# Shaping a minibinder against an Acetobacter transcriptional regulator

A lone tryptophan sits among the helices that form the binding site on this target, a putative HTH-type transcriptional regulator from Acetobacter. The binder has 63 residues and three helices. All structures here are predicted, and every outcome is computed from them, not measured.

Target sequence: MQQPDAEYSVKAMAEMVALERRQLTRLFAQETELSPARWVEQTRLTVARSLLEEGRKPPKVVAAEAGFGSVRGLRRVFQSYLGVTPAEYRKRFGKLN

Starting binder: MSAHERFKKRLLRLLEELEQRAKNASGRRRRRIQRLIRLIKRILKMFNGADDDFRDAFERFFQ

Computed backbone of the complex, before any changes:
């Protein structure tokens, strides 16, 4: 049985994964016109909008469930994309009012 | 519908769009889009396993 070169093999695999990630990131942006990070941000916004429209969960729970790191993060994305707070959005578009 | 189910639905719509683009592409570009399709399908399969958070899996892959 040959001695494993685990450190070198792990490094080589990490380099191949990093190269593949860069290539896939470029392809993703070419096909969607959004970086993966922007796509995730817009998807989190869409999920949060639905939660605000269809339920009464407090903004802290909405942020956690939609995948934002905090209520501040949720508010920042709502301000950036929609120009309103999550509370204002729910007041205007909530379906349970 | 849960946040995870809503995220899954958006991934499925992205997958459908990519499959349509691959059908309209050829050669190297078609193969490159098919690589993205395989990635998205792997992420969707992880959702059916022990990891219910598509958002983290997607983000971790692309970092």
């Amino acid at each position: 049985m040959q001695q494993p070169d685990a450190e070198y093999s792990v490094k080589a695999m990490a380099e191949m994964v990093a190269l593949e990630r860069r290539q896939l990131t470029r392809l993703f942006a070419q096909e969607t016109e959004l970086s993966p990070a922007r796509w995730v941000e817009q998807t989190r916004l869409t999920v949060a909008r639905s939660l605000l429209e269809e339920g009464r969960k407090p903004p802290k729970v909405v942020a956690a469930e939609a995948g934002f790191g905090s209520v501040r993060g949720l508010r920042r994305v709502f301000q950036s994309y929609l120009g309103v707070t999550p509370a204002e959005y729910r007041k205007r578009f909530g379906k349970l009012n | 519908m849960s946040a995870h189910e809503r995220f899954k639905k958006r991934l499925l719509r992205l997958l459908e769009e990519l499959e349509q683009r691959a059908k309209n592409a050829s050669g190297r570009r078609r193969r490159r889009i098919q690589r993205l399709i395989r990635l998205i399908k792997r992420i969707l399969k992880m959702f059916n396993g022990a990891d219910d958070d598509f958002r983290d899996a997607f983000e971790r892959f692309f970092q």

The starting design, which is the first lead, packs Phe7, Arg10, Leu11, Leu14 and Phe58 against that tryptophan, target Trp39. Each design mutates the current lead and is compared with it. Residues belong to the binder unless marked as the target's.

## Design 1

F7M changes a helix 1 residue lying on target Trp39 and Thr43. F62T replaces a helix 3 ring resting on target Leu24, Thr25, Phe28 and Pro36, and Q63S shortens the terminal residue, which grazes target Arg21.

The modelled interface improves, and all three mutations are kept. Met7 holds the old contacts and adds target Val40, while Thr62 retains only target Pro36 and Ser63 still grazes target Arg21. Flexible methionine may fit better beside the tryptophan, though its share of the gain is unknown.

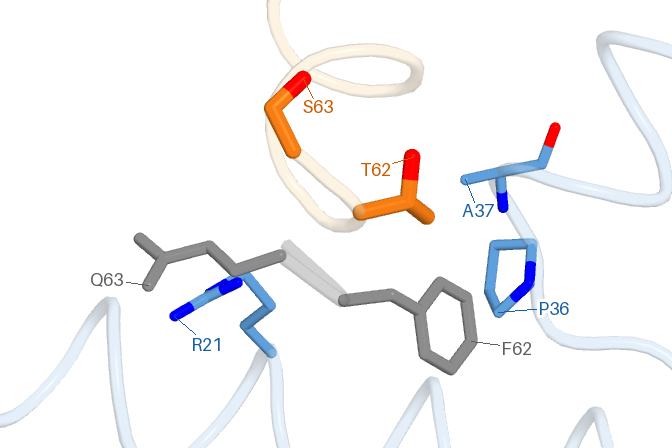
F62T and Q63S near target Arg21, Pro36 and Ala37, with the old binder overlaid on the new pose (old side chains gray, new orange, target residues blue). These views use one predicted model apiece and draw its polar contacts as dashes; the text goes by what most predictions agree on, which may be fewer bonds.

## Design 2

A3L enlarges a helix 1 residue that only brushes target Ala64 through Gly67. L39F, in helix 2, replaces a leucine touching target Gln23 and Leu24.

This pair ranks better and enters the lead. The pose shifts: Leu3 settles on target Thr43, Arg44 and Val47, Phe39 stays on target Leu24, and Arg10 gains a hydrogen bond to the backbone of target Trp39. Leucine plausibly covers nonpolar surface that alanine could not reach.

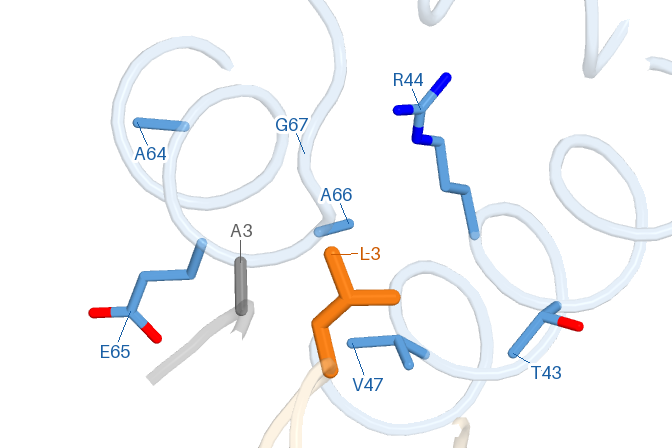
A3L beside target Thr43, Arg44, Val47 and Ala64 through Gly67.

## Design 3

R21F removes a helix 1 arginine that forms a salt bridge with target Glu31 and hydrogen-bonds to its backbone. F61Y adds a hydroxyl to a helix 3 ring lying on target Leu24, Thr25, Phe28 and Pro36.

Predicted affinity falls sharply, with no reliable pose, and the lead stands. Phenylalanine cannot supply arginine's polar bonds, and the hydroxyl may be poorly placed on a largely nonpolar patch.

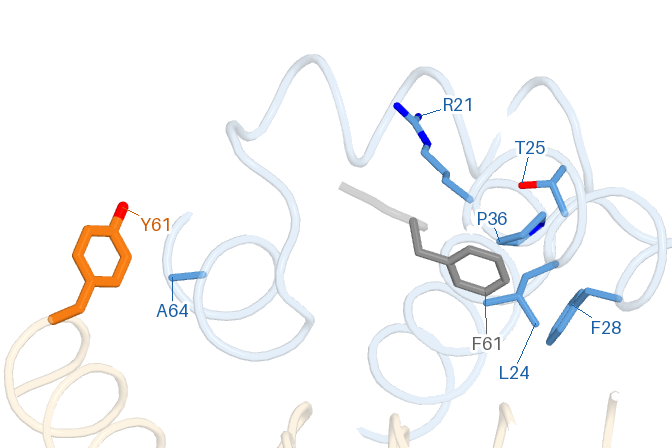
F61Y overlaid on the earlier pose, near target Arg21, Leu24, Thr25, Phe28 and Pro36.

## Design 4

L3M swaps the leucine on target Thr43, Arg44 and Val47. R10H shortens a helix 1 arginine that lies on target Trp39 and hydrogen-bonds to its backbone and to target Gln42 and Thr43.

The design comes out far behind in the prediction and is dropped, its placement uncertain. Histidine probably lacks the reach for arginine's bonds, although Met3 may also contribute.

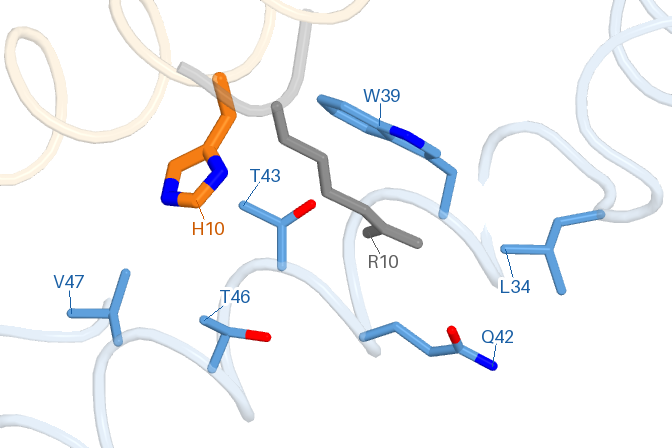
R10H among target Leu34, Trp39, Gln42, Thr43, Thr46 and Val47.

## Design 5

In helix 2, R32E reverses a charge that sits on target Leu27 near target Arg26, and R35T removes a hydrogen bond to target Gln23. In helix 3, F58L replaces a residue now without a steady contact, and R60I one whose backbone hydrogen-bonds to target Arg21.

Together they outperform the lead in silico and are carried forward. Glu32 and Thr35 rest on target Leu27, Leu58 meets target Val40, and Ile60 only brushes target Arg21. Phe61 moves onto target Trp39 and Val40. Relief of repulsion from target Arg26 is one likely benefit, and the repacked helix 3 another.

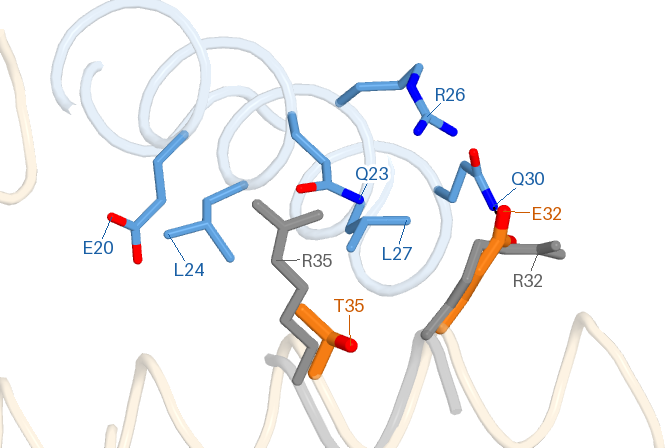
R32E and R35T facing target Glu20, Gln23, Leu24, Arg26, Leu27 and Gln30.

## Design 6

R6E reverses a helix 1 charge over target Thr43, Thr46 and Val47. F39L and L58I alter the residues on target Leu24 and Val40, respectively, and D53G changes a helix 3 position with no stable contact.

The ranking is essentially unchanged, so the lead stays. Glu6 touches the same residues as arginine, suggesting that charge matters little there. Leu39 lies on target Glu20 and Leu24, Ile58 skims target Val40 and Arg44, and Gly53 gains no contact.

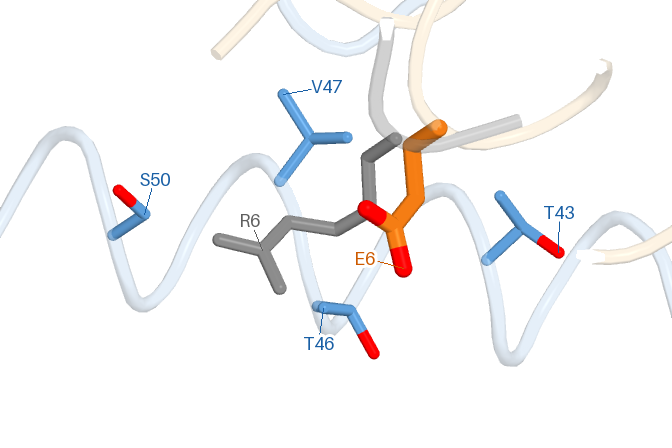
R6E beside target Thr43, Thr46, Val47 and Ser50.

## Design 7

D53G again removes the aspartate that lacks a target partner. F61M replaces the ring now lying on target Phe28, Pro36, Trp39 and Val40.

Predicted affinity rises, making this the current lead. Met61 keeps the same neighbors, Gly53 makes no steady contact, and Arg42 loses a salt bridge to target Glu20. The contacts do not explain the gain, though methionine may adapt better to this uneven hydrophobic patch.

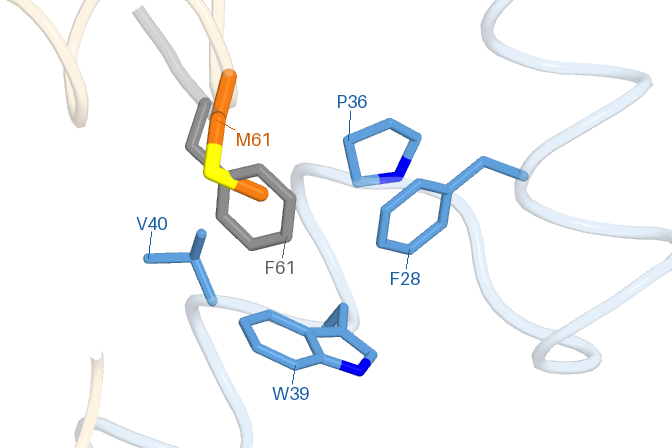
F61M against target Phe28, Pro36, Trp39 and Val40.

## Design 8

L3K puts a charge on target Thr43, Arg44 and Val47, and R10F removes hydrogen bonds to target Trp39 and Thr43. E32I gives up the lead's salt bridge to target Arg26, while L36R changes a helix 2 leucine on target Phe28 and Glu31.

The modelled interface deteriorates severely, leaving no dependable pose, and nothing is kept. Adding charges at packing positions while stripping polar bonds offers several possible causes.

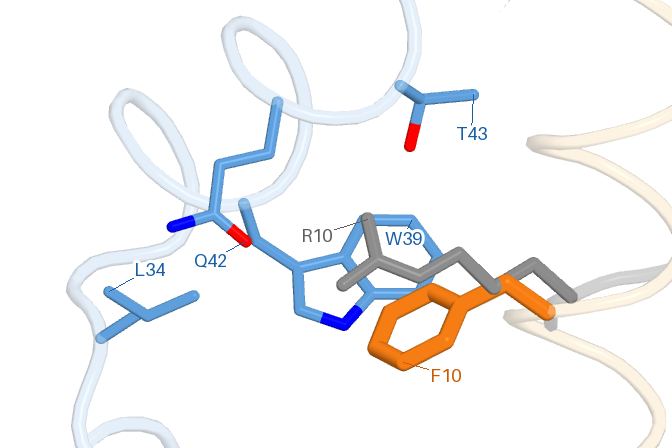
R10F overlaid on the earlier pose, near target Leu34, Trp39, Gln42 and Thr43.

## Design 9

R21L and R29E replace the arginines that form salt bridges to target Glu31 from helices 1 and 2.

This design ranks far worse, cannot be placed with confidence, and is discarded. Both bridges become impossible, and Glu29 would face a like charge. Together with Design 3, this suggests that target Glu31 needs positive partners.

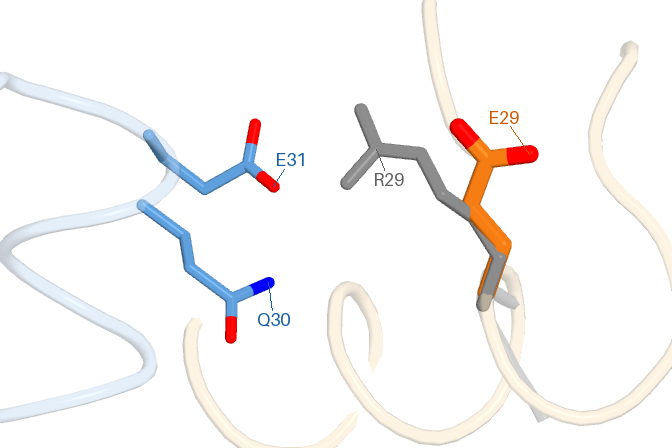
R29E overlaid on the earlier pose, beside target Gln30 and Glu31.

## Design 10

R10F again replaces the arginine bonded to target Trp39 and Thr43, and E32W the glutamate by target Arg26 and Leu27. R42V shortens a helix 2 residue on target Met13 and Met16, and T62V removes a hydroxyl beside target Ala37 and Val40.

The set underperforms badly in silico and is abandoned without a trustworthy pose. As in Designs 4 and 8, losing Arg10 is a suspect, since a phenyl ring cannot replace its hydrogen bonds, but that change is never isolated.

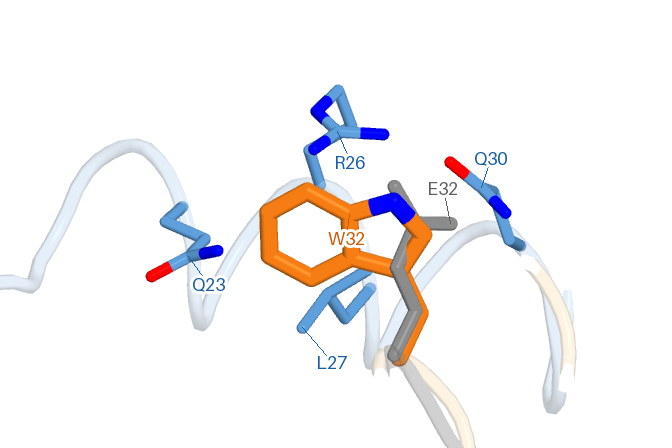
E32W overlaid on the earlier pose, near target Gln23, Arg26, Leu27 and Gln30.

## Design 11

R6G deletes the side chain over target Thr43, Thr46 and Val47, and R42T shortens the one on target Met13 and Met16.

The prediction is about level, and the lead is retained. Gly6 hardly reaches the target, and Thr42 keeps only target Met13. Leu3 trades target Val47 for Ala66 and a backbone hydrogen bond with target Glu65, which may offset the lost packing.

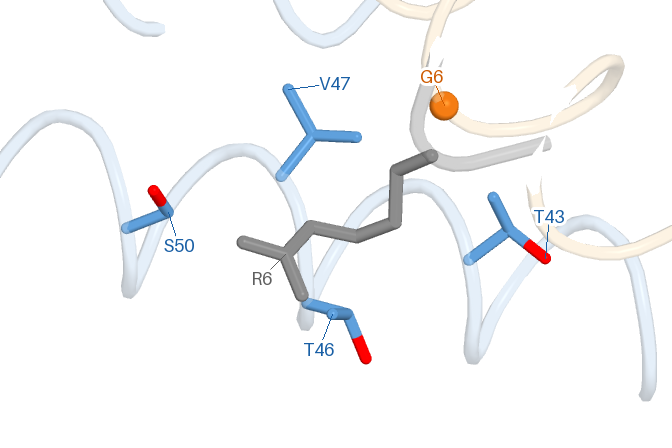
R6G near target Thr43, Thr46, Val47 and Ser50.

## Design 12

L3F enlarges the residue on target Thr43, Arg44 and Val47. R28F and I43L change helix 2 positions with no lasting target contact.

Predicted affinity drops steeply, no clear pose emerges, and the mutations are set aside. The ring may fit poorly, or the helix 2 changes may disturb the binder's own fold.

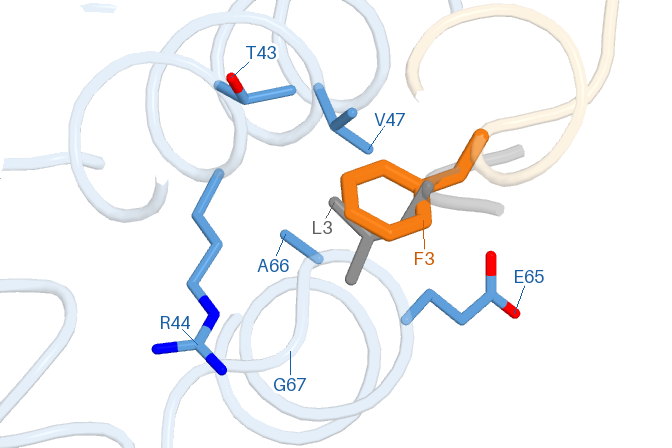
L3F overlaid on the earlier pose, near target Thr43, Arg44, Val47 and Glu65 through Gly67.

## Design 13

L3F replaces the same leucine, now alongside I60G, which removes packing on target Ala14 and Val17, and T62M, which lengthens the residue on target Ala37 and Val40.

The design comes out behind in the prediction and is not adopted. Phe3 lies on target Val40, Thr43, Arg44 and Ala66, Gly60 hydrogen-bonds through its backbone to target Arg21, and Met62 touches target Pro36 and Val40. Met61 loses target Phe28 and Trp39, a plausible cost. Because a pose survives, Phe3 alone is unlikely to explain Design 12.

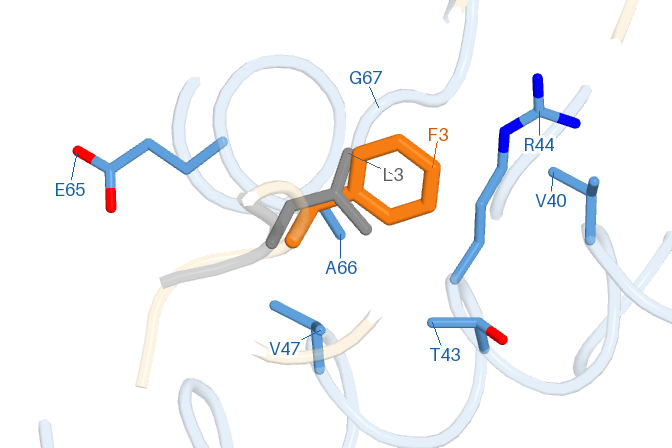
L3F among target Val40, Thr43, Arg44, Val47 and Glu65 through Gly67.

## Design 14

E32R restores the original arginine in place of the glutamate paired with target Arg26. I43E charges a position without a steady target contact.

The ranking is much worse and the pose unresolved, so the lead holds. Repulsion from target Arg26 may return, but early leads tolerated Arg32. That casts suspicion on Glu43, which could disrupt packing inside the binder.

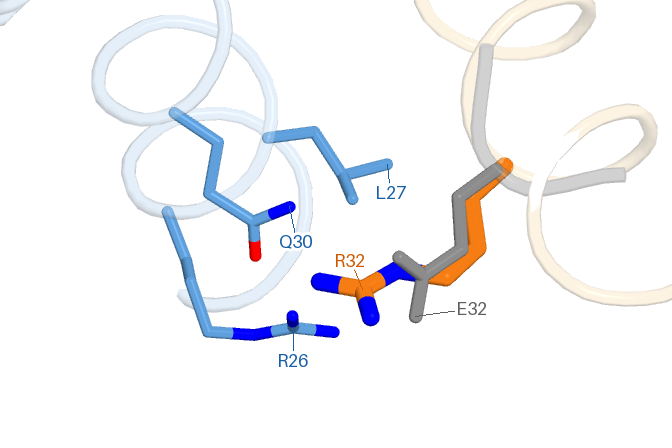
E32R overlaid on the earlier pose, beside target Arg26, Leu27 and Gln30.

## Design 15

R6G again strips the side chain from target Thr43, Thr46 and Val47. S26G changes a loop residue with no regular target contact.

The modelled interface is neither clearly better nor worse, and neither mutation is kept. Gly6 skims the surface, Gly26 gains no partner, and Leu3 again shifts toward target Glu65 and Ala66, also reaching target Gly67. Arg6 appears dispensable.

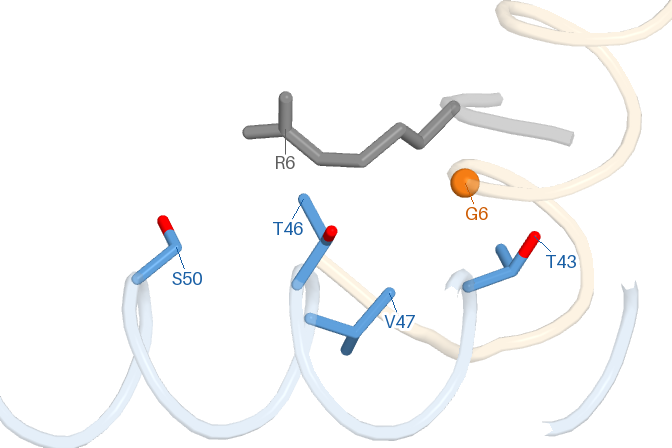
R6G beside target Thr43, Thr46, Val47 and Ser50.

## Design 16

M1F changes the first residue, which grazes target Val47. L58I moves the branch point of the side chain on target Val40.

Predicted affinity holds roughly steady, leaving the lead in place. Both new residues repeat the old contacts, so these hydrophobic swaps seem to add little.

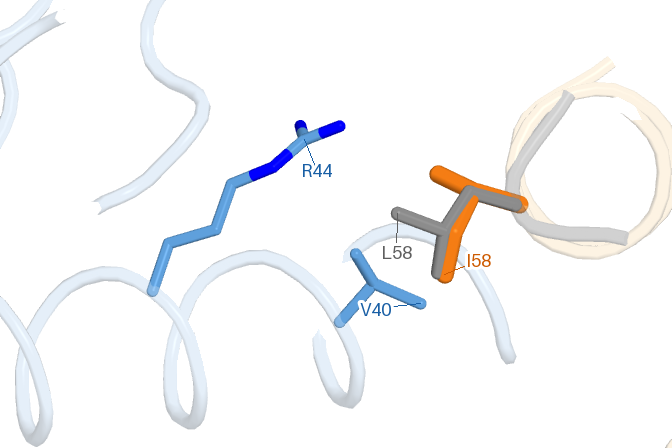
L58I near target Val40 and Arg44.

## Design 17

F39D replaces the ring on target Val17 and Leu24. I60P replaces the helix 3 residue on target Ala14 and Val17.

The pair falls far behind in the prediction, yields no credible pose, and is dropped. Aspartate would bring charge to a hydrophobic patch, and proline could distort helix 3.

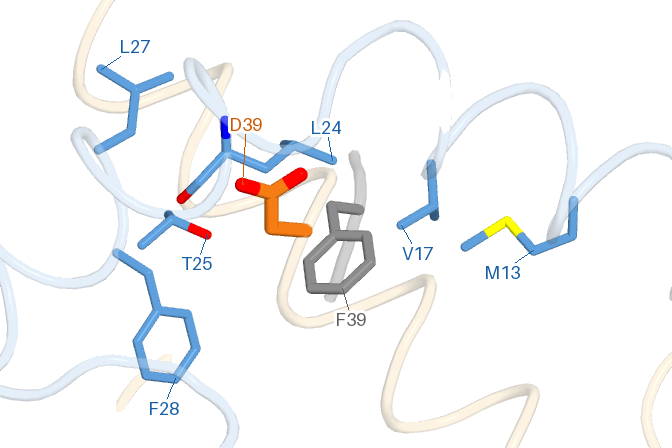
F39D overlaid on the earlier pose, near target Met13, Val17, Leu24, Thr25, Leu27 and Phe28.

## The best design and what the target favors

Design 7 is the best overall, ranking far above the start with a confidently predicted interface. It accumulates A3L, F7M, R32E, R35T, L39F, D53G, F58L, R60I, F61M, F62T and Q63S.

Final binder: MSLHERMKKRLLRLLEELEQRAKNASGRRRREIQTLIRFIKRILKMFNGADDGFRDALEIMTS

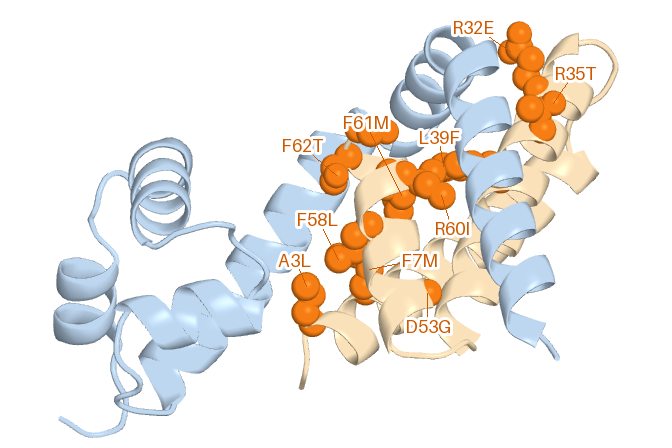
The final complex, with the target pale blue, the binder pale orange and side chains that differ from the start as orange spheres.

The predictions favor a hydrophobic center, with Met7, Leu11 and Met61 on target Trp39, and Leu14, Leu36 and Met61 on target Phe28. Around it, they favor Leu3 near target Thr43 and Val47, an aliphatic residue at 58 by target Val40, phenylalanine or leucine at 39 on target Leu24, and Ile60 on target Ala14 and Val17.

The preferred polar partners are Arg10 for target Trp39 and Thr43, Arg21 and Arg29 for target Glu31, and Glu32 for target Arg26. Positions 1, 6, 26 and 42 tolerate some change.

The predictions argue against removing the arginines at 10, 21 and 29, placing charge at 3, 36, 39 or 43, and putting proline in helix 3. Since every design combines mutations, these preferences for individual positions remain inferences.